# Side-chain substitutions in a minibinder against an SsgA family regulator

The target is an SsgA family sporulation/cell division regulator from Glycomycetaceae.

Target sequence: MSMARSATVDIGTTMRLVAPDFATVSVRASLRYDPEDPYAVCVMFHPDGTDSDQVAWSFSRELLAKGLEEPTGIGDVRVWPWTTPRGESVALALSSPDGNALFEINRGVVQRFLRRAYSLVPRGRESGHVDLDTALTKLLAGGV

Starting minibinder: SLTIEELDELYEDGDISLIEYLFKKNHLGAEEGMSDEELKAVFRQYMPDDMVDEVYAMAKEARRRRAQ

Modelled complex:
Amino acid sequence: MSMARSATVDIGTTMRLVAPDFATVSVRASLRYDPEDPYAVCVMFHPDGTDSDQVAWSFSRELLAKGLEEPTGIGDVRVWPWTTPRGESVALALSSPDGNALFEINRGVVQRFLRRAYSLVPRGRESGHVDLDTALTKLLAGGV
Amino acid sequence: SLTIEELDELYEDGDISLIEYLFKKNHLGAEEGMSDEELKAVFRQYMPDDMVDEVYAMAKEARRRRAQ
């Protein structure tokens, strides 16, 4: 079991999006997992195709994993499976004070992403990846 | 212009996404005089009950903006 230092998972994909402007569009996005934030996953949206105006959402890795099998979520993030003639998909609904967004993501992409994330940090091993060195450095430097 | 039957066939053939299907069907169905409850019944087939009103509201707003 190797803890790959600075290894992250970054999978680019295209999602079908309903945004606050309410066009159904294809949006380039990235699914990201960083072992230094082991309980969370990040979805980065690139509405203009550039990195300068990215919109990012972080939420529970376990919530995403459960949402592949059954409707899951509380509050701002809801995930549920869709079976369509096009294939298996996952719905991701995000809510904020600024509005709501609904995404349709290929299930296989989400499954591959989670498989890689759980290979880096298995379920139940998340606490061993908390950035203890940063916390200790802050204490030792007398962040008082 | 696209009919509801043609839209249903596009979806069943896998030619459009579920989101595209739902939002276009909402638009076309409203033009054909389908009620909110008839349209929500379509959405209810694809999402948890507690998401239907929220997603339907998104589709209705999209319809309103196209009319402008």

All structures here are computed, so every effect on binding is a prediction rather than a measurement.

## 1. Phe23→Val

Given Phe23→Val in binder helix 2, the variant is expected to surpass the starting design in binding the target. The phenylalanine rests against target Val18 and Thr24, whereas valine meets Phe22, Ala23 and Thr24. Binder Ala62 also gains contact with target Asp21, although binder Leu18 loses a backbone hydrogen bond to target Glu104. The smaller side chain may let the helix settle closer to this strand. The variant becomes the parent, the design on which further substitutions are made.

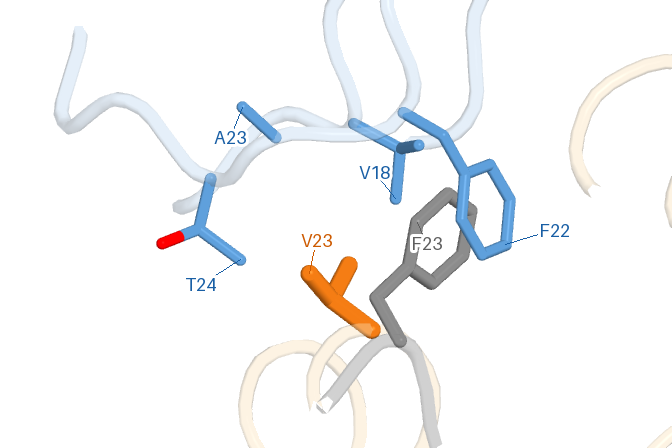
Phe23→Val beside target Val18, Phe22, Ala23 and Thr24, with the old side chain in gray, the new in orange and target residues in blue. Dashes in these pictures mark polar contacts in a single prediction; the text goes by what most predictions agree on, which may be fewer bonds.

## 2. Asn26→Gly, Tyr46→Leu, Met47→Phe and Met58→Pro

Asn26→Gly, Tyr46→Leu, Met47→Phe and Met58→Pro together are predicted to give a far worse binder, with no reliable placement on the target. In the parent, Asn26 touches target Phe22, Tyr46 makes backbone hydrogen bonds with Trp80 and Trp82, Met47 lies against Trp80, and Met58 meets Asn100. Glycine and proline could destabilize helices 2 and 4, but no single substitution can be blamed. The parent is retained.

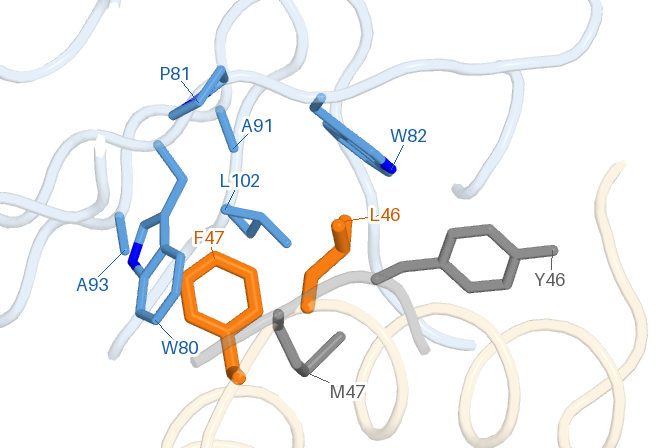
Tyr46→Leu and Met47→Phe near target Trp80, Trp82 and Leu102.

## 3. Leu18→Val

For Leu18→Val in binder helix 2, the computed binding verdict is favorable. Valine keeps leucine's contacts with target Trp82 and Thr84 and restores the backbone hydrogen bond to Glu104. Binder Ser17 also bonds to Glu104, and Tyr46 now leans on Trp82, while Tyr11 loses touch with Thr84. A shorter nonpolar side chain plausibly lets the start of the helix approach the target more closely. Valine is carried forward.

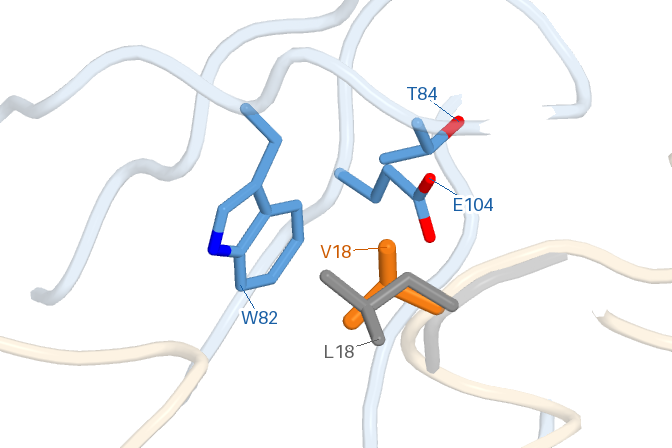
Leu18→Val with target Trp82, Thr84 and Glu104.

## 4. Ile19→Val

With Ile19→Val in binder helix 2, the variant is expected to outperform the parent. Valine preserves contact with target Arg16, Val18, Trp82 and Glu104, including the backbone hydrogen bond to Glu104, but gives up Leu17, Thr24, Leu102 and Phe103. Binder Tyr11 regains target Thr84, and binder Val18 loses its bond to Glu104. These contacts do not readily explain the gain, though isoleucine may be a little large for the site. This variant becomes the parent.

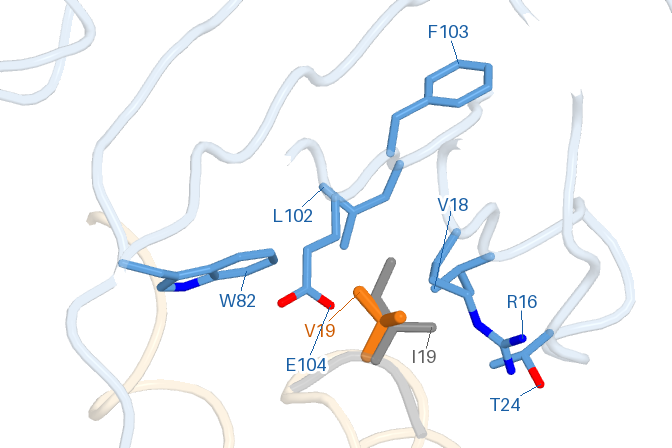
Ile19→Val among target Arg16, Val18, Thr24, Trp82, Leu102, Phe103 and Glu104.

## 5. Phe43→Tyr

Phe43→Tyr in binder helix 3 is predicted to make a worse binder. Either ring contacts target Phe22, but the variant loses the backbone hydrogen bond between binder Gly14 and target Arg86. The added hydroxyl may be poorly accommodated in nonpolar surroundings, shifting the binder enough to disturb that loop. Phenylalanine stays.

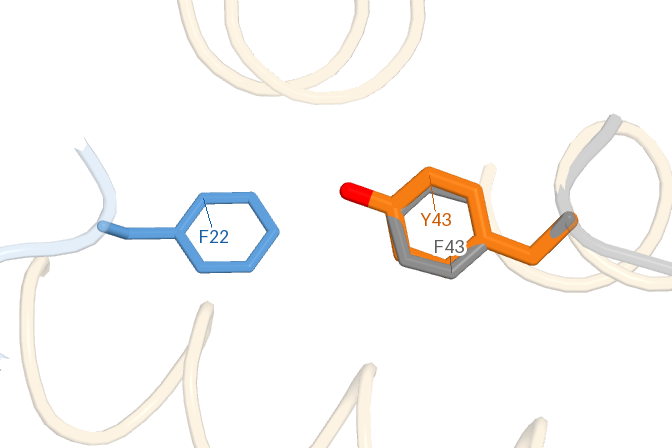
Phe43→Tyr beside target Phe22.

## 6. Ala62→Val

Looking at Ala62→Val in binder helix 4, the predicted verdict is unfavorable. Valine touches target Asp21 and Phe22 just as alanine does, so the contacts alone do not account for the decline. One inference is that the helix lies too close to the target here for a larger side chain. Alanine is kept.

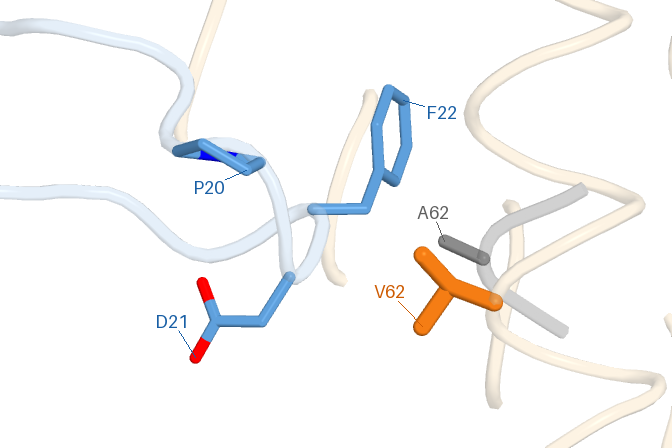
Ala62→Val next to target Pro20, Asp21 and Phe22.

## 7. Arg66→Val

Given Arg66→Val near the end of binder helix 4, the variant is expected to roughly equal the parent in binding. Neither residue holds a persistent contact with the target in this comparison, which probably explains why losing a long, charged side chain matters so little. The substitution is not adopted.

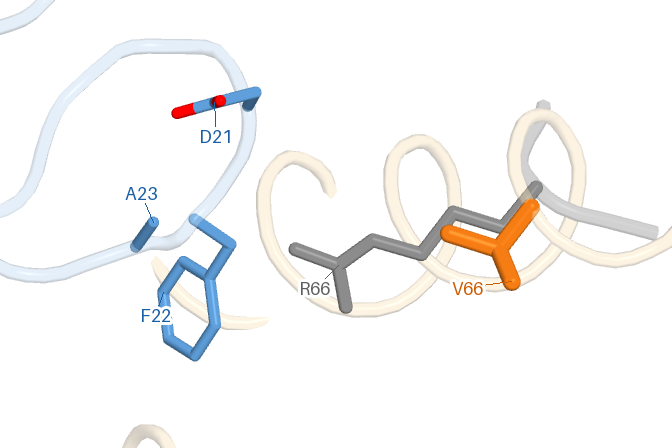
Arg66→Val with target Asp21, Phe22 and Ala23.

## 8. Leu22→Val

Leu22→Val in binder helix 2 is modelled as a neutral change. Both side chains only graze target Phe22, and binder Val23 loses its contact with target Ala23 at no evident cost. Shortening a nonpolar residue seems to bring little when it is so lightly engaged. Leucine remains.

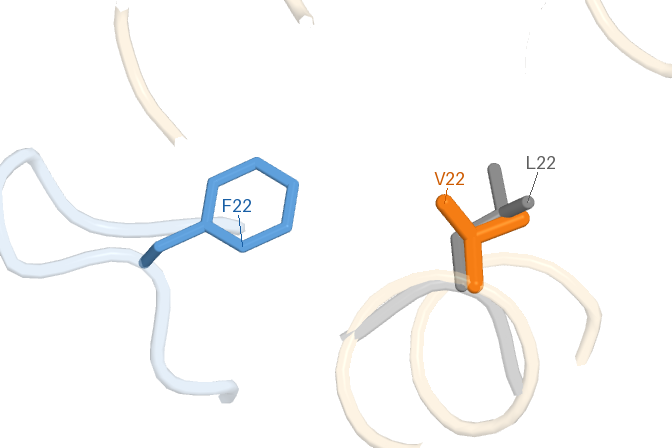
Leu22→Val beside target Phe22.

## 9. Ala59→His

For Ala59→His in binder helix 4, the computed verdict is strongly unfavorable. Alanine sits against target Phe22, whereas histidine meets target Val18 instead. Binder Asn26 also loses Phe22, and binder Gly14 and Asp15 lose their backbone hydrogen bonds to target Arg86. A bulky, polar ring probably cannot fit where the methyl group does, and so displaces the binder. The parent is unchanged.

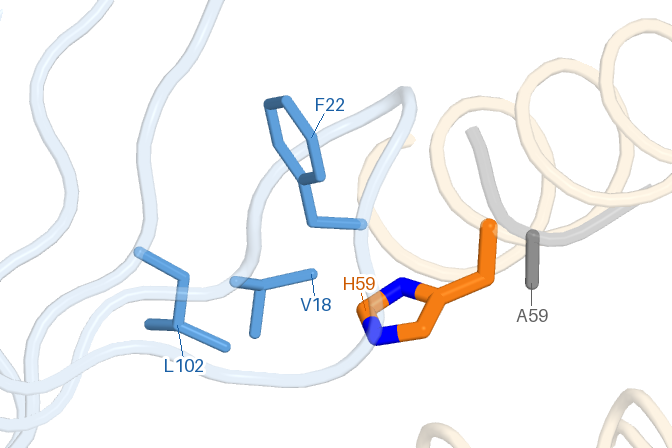
Ala59→His with target Val18, Phe22 and Leu102.

## 10. Ala62→Trp

With Ala62→Trp, the variant is expected to fall far short of the parent. Tryptophan keeps target Phe22 but exchanges Asp21 for target Val18. The disturbance spreads: binder Val55 parts from Phe22, Tyr11 from Thr84, and Gly14 loses its bond to Arg86. Together with step 6, this suggests that added bulk at position 62 pushes the binder out of position. Alanine is again kept.

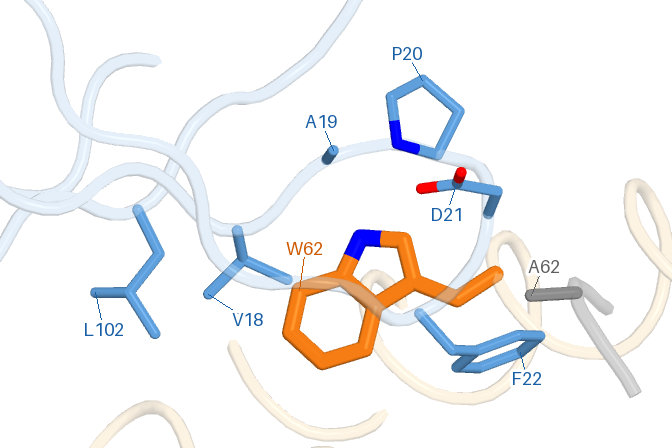
Ala62→Trp near target Val18, Asp21 and Phe22.

## 11. Tyr11→Phe, Glu20→Met, Arg65→Lys and Arg66→Ala

Combining Tyr11→Phe, Glu20→Met, Arg65→Lys and Arg66→Ala is predicted to give a much worse binder. In helix 1, Phe11 keeps target Pro85 but loses Thr84. In helix 2, Glu20 forms a salt bridge with target Arg16 and lies against Thr24, while methionine only brushes both. Lys65 loses arginine's faint contact with target Pro20, and position 66 remains unengaged. Binder Val18 regains its bond to target Glu104. The lost charge pair is a plausible cause, but this step does not isolate it. None of the four is retained.

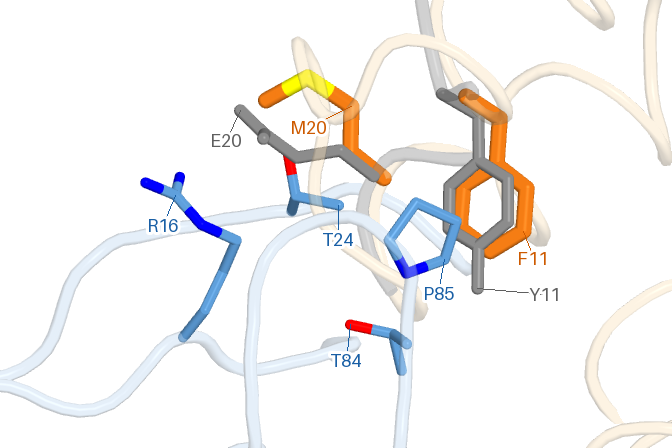
Tyr11→Phe and Glu20→Met with target Arg16, Thr24, Thr84 and Pro85.

## 12. Val18→Lys

Looking at Val18→Lys in the binder, the predicted verdict is strongly unfavorable, and no credible complex emerges. Valine nestles against target Trp82 and Thr84. Lysine might seem a good partner for nearby target Glu104, but its length and charge probably suit this site poorly, in keeping with the earlier preference for valine over leucine. Valine stays.

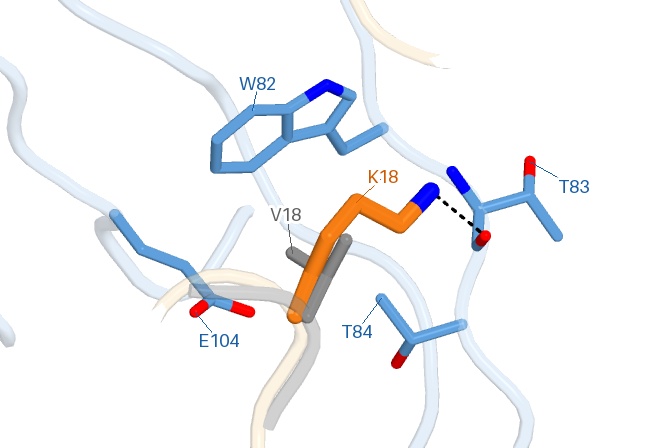
Binder Val18→Lys with target Trp82, Thr83, Thr84 and Glu104.

## 13. Ala62→Ile

Given Ala62→Ile, the variant is expected to bind far less well than the parent. Isoleucine leaves target Asp21 and Phe22 for target Val18 and Ala19. Binder Val55 gains Leu102, Met58 gains Pro20, and binder Val18 bonds to Glu104, but Val23 loses Phe22 and Ala23, and Tyr11 loses Thr84. The binder appears to slide into a poorer arrangement. Valine, tryptophan and isoleucine all point to limited room here, and alanine remains.

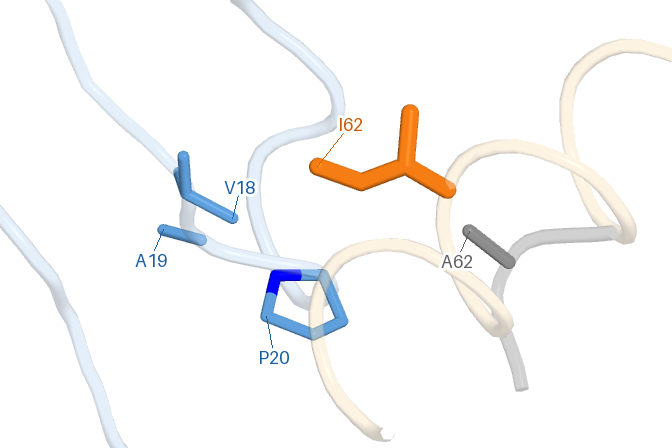
Ala62→Ile with target Val18, Ala19 and Pro20, the parent binder overlaid on the new pose.

## 14. Asp50→Glu

Asp50→Glu in binder helix 4 is predicted to leave binding about the same. Aspartate forms a salt bridge with target Arg78, whereas glutamate makes only glancing contact. Either this bridge contributes little, or the conserved negative charge supplies enough attraction without it. Aspartate is retained.

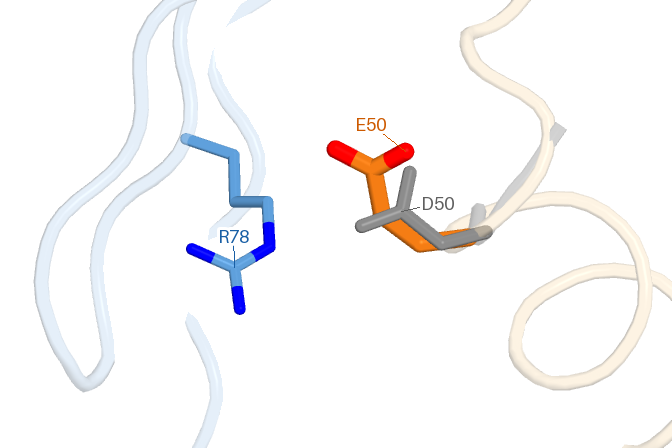
Asp50→Glu beside target Arg78.

## 15. Met34→Glu, Asp49→Pro, Met51→Val and Glu54→Ile

For Met34→Glu, Asp49→Pro, Met51→Val and Glu54→Ile together, the computed verdict is favorable. Binder positions 34, in a loop, and 49, at the start of helix 4, have no lasting target contact before or after. Val51 keeps methionine's contacts with target Arg78 and Trp80. Ile54 trades glutamate's hydrogen bond to target Ser95 for contact with Asn100, and binder Val23 loses target Ala23. Compact nonpolar side chains may fit these strands better, and proline often suits a helix's first turn, but the credit cannot be divided. All four enter the parent.

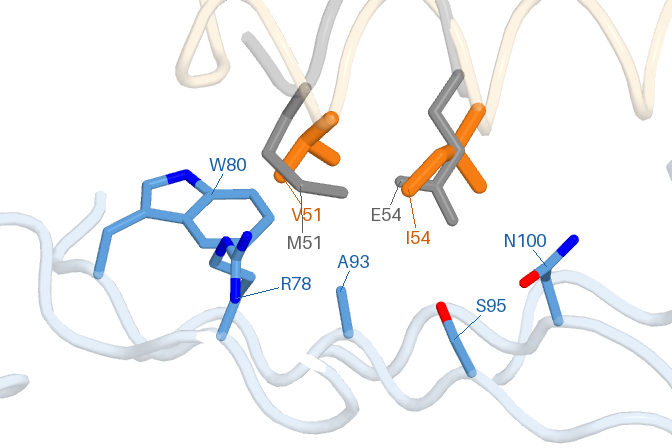
Met51→Val and Glu54→Ile with target Arg78, Trp80, Ala93, Ser95 and Asn100.

## 16. Glu12→Gln, Val19→Lys, Tyr46→Ile and Met58→Phe

With Glu12→Gln, Val19→Lys, Tyr46→Ile and Met58→Phe, the variant is expected to fall far below the parent, and its position on the target is unresolved. In the parent, Glu12 only skims target Pro85, but Val19 is surrounded by target Arg16, Val18, Thr24, Trp82 and Glu104. Tyr46 engages Trp80 and Trp82, and Met58 meets Phe22 and Asn100. Burying lysine at position 19 could be costly, although the other substitutions may contribute. The set is discarded.

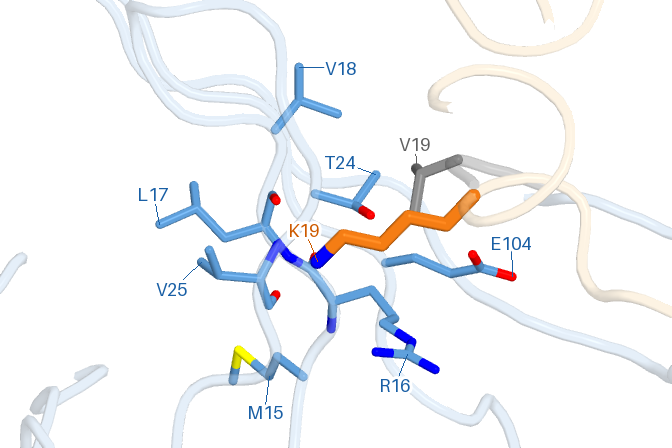
Val19→Lys near target Arg16, Val18, Thr24 and Glu104, with the variant overlaid on the parent's pose.

## 17. Gly14→Glu

Gly14→Glu, in the loop between binder helices 1 and 2, is predicted to make a far worse binder, without a dependable bound arrangement. Glycine makes a backbone hydrogen bond with target Arg86. Although glutamate could in principle pair with that arginine, the turn may need a backbone conformation that only glycine adopts easily. Glycine is kept.

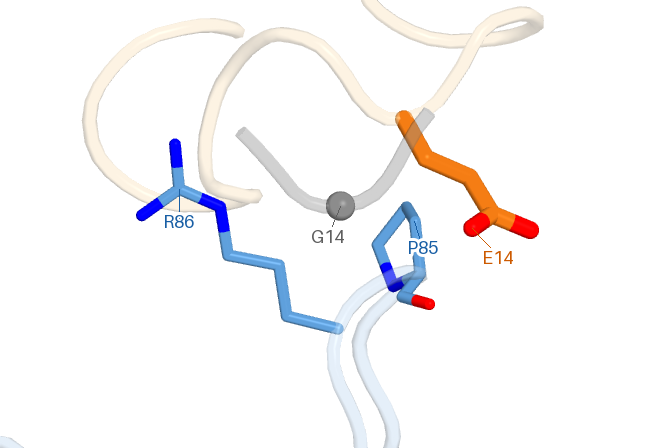
Gly14→Glu beside target Pro85 and Arg86.

## 18. Pro48→His

Looking at Pro48→His, in the loop before binder helix 4, the predicted verdict is strongly unfavorable, with no convincing placement on the target. Proline lies against target Trp80. Its rigid ring probably both complements the indole and shapes the loop, roles that a more flexible, polar histidine would fill poorly. Proline stays.

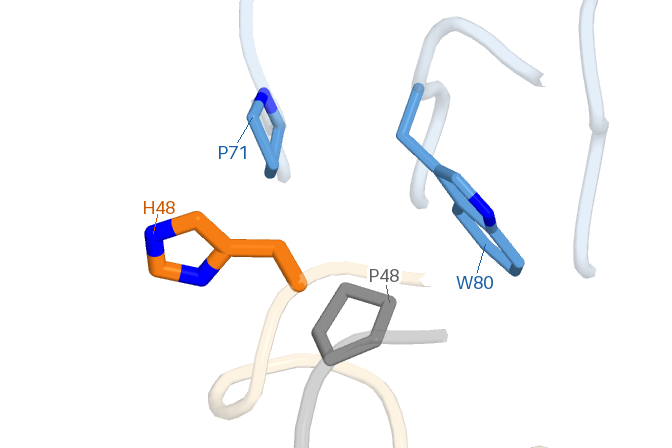
Pro48→His with target Pro71 and Trp80.

## What the predictions favor

The best design comes from step 15 and carries Leu18→Val, Ile19→Val, Phe23→Val, Met34→Glu, Asp49→Pro, Met51→Val and Glu54→Ile. It is predicted to bind far better than the starting design, with a confidently modelled interface.

Final minibinder: SLTIEELDELYEDGDISVVEYLVKKNHLGAEEGESDEELKAVFRQYMPPDVVDIVYAMAKEARRRRAQ

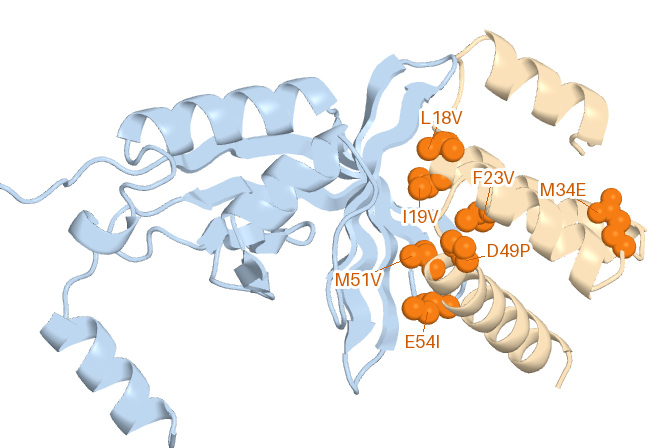
The final complex, with the target in pale blue, the binder in pale orange and side chains that differ from the start as orange spheres.

The predictions favor compact nonpolar side chains against the target's strands. Valine suits binder position 18 at target Trp82 and Thr84, position 19 between target Val18 and Trp82, and position 23 beside Phe22 and Thr24. Target Phe22 is also ringed by binder Asn26, Phe43, Val55, Met58, Ala59 and Ala62, with phenylalanine preferred to tyrosine at 43 and alanine favored at 59 and 62. Target Trp80 is met by binder Tyr46, Met47, Pro48 and Val51, though Val51 and nearby Ile54 are supported only as part of a group.

Polar contacts frame this surface. Binder Gly14 and Asp15 bond to target Arg86, binder residues 17 to 19 to Glu104, and Glu20 pairs with Arg16. Binder positions 22, 50 and 66 tolerate the substitutions tried, even though Arg66 bonds to the backbone of target Asp21 in the final model. The predictions argue against added bulk at 59 or 62, lysine at 18 and possibly 19, and replacing the loop residues Gly14 and Pro48.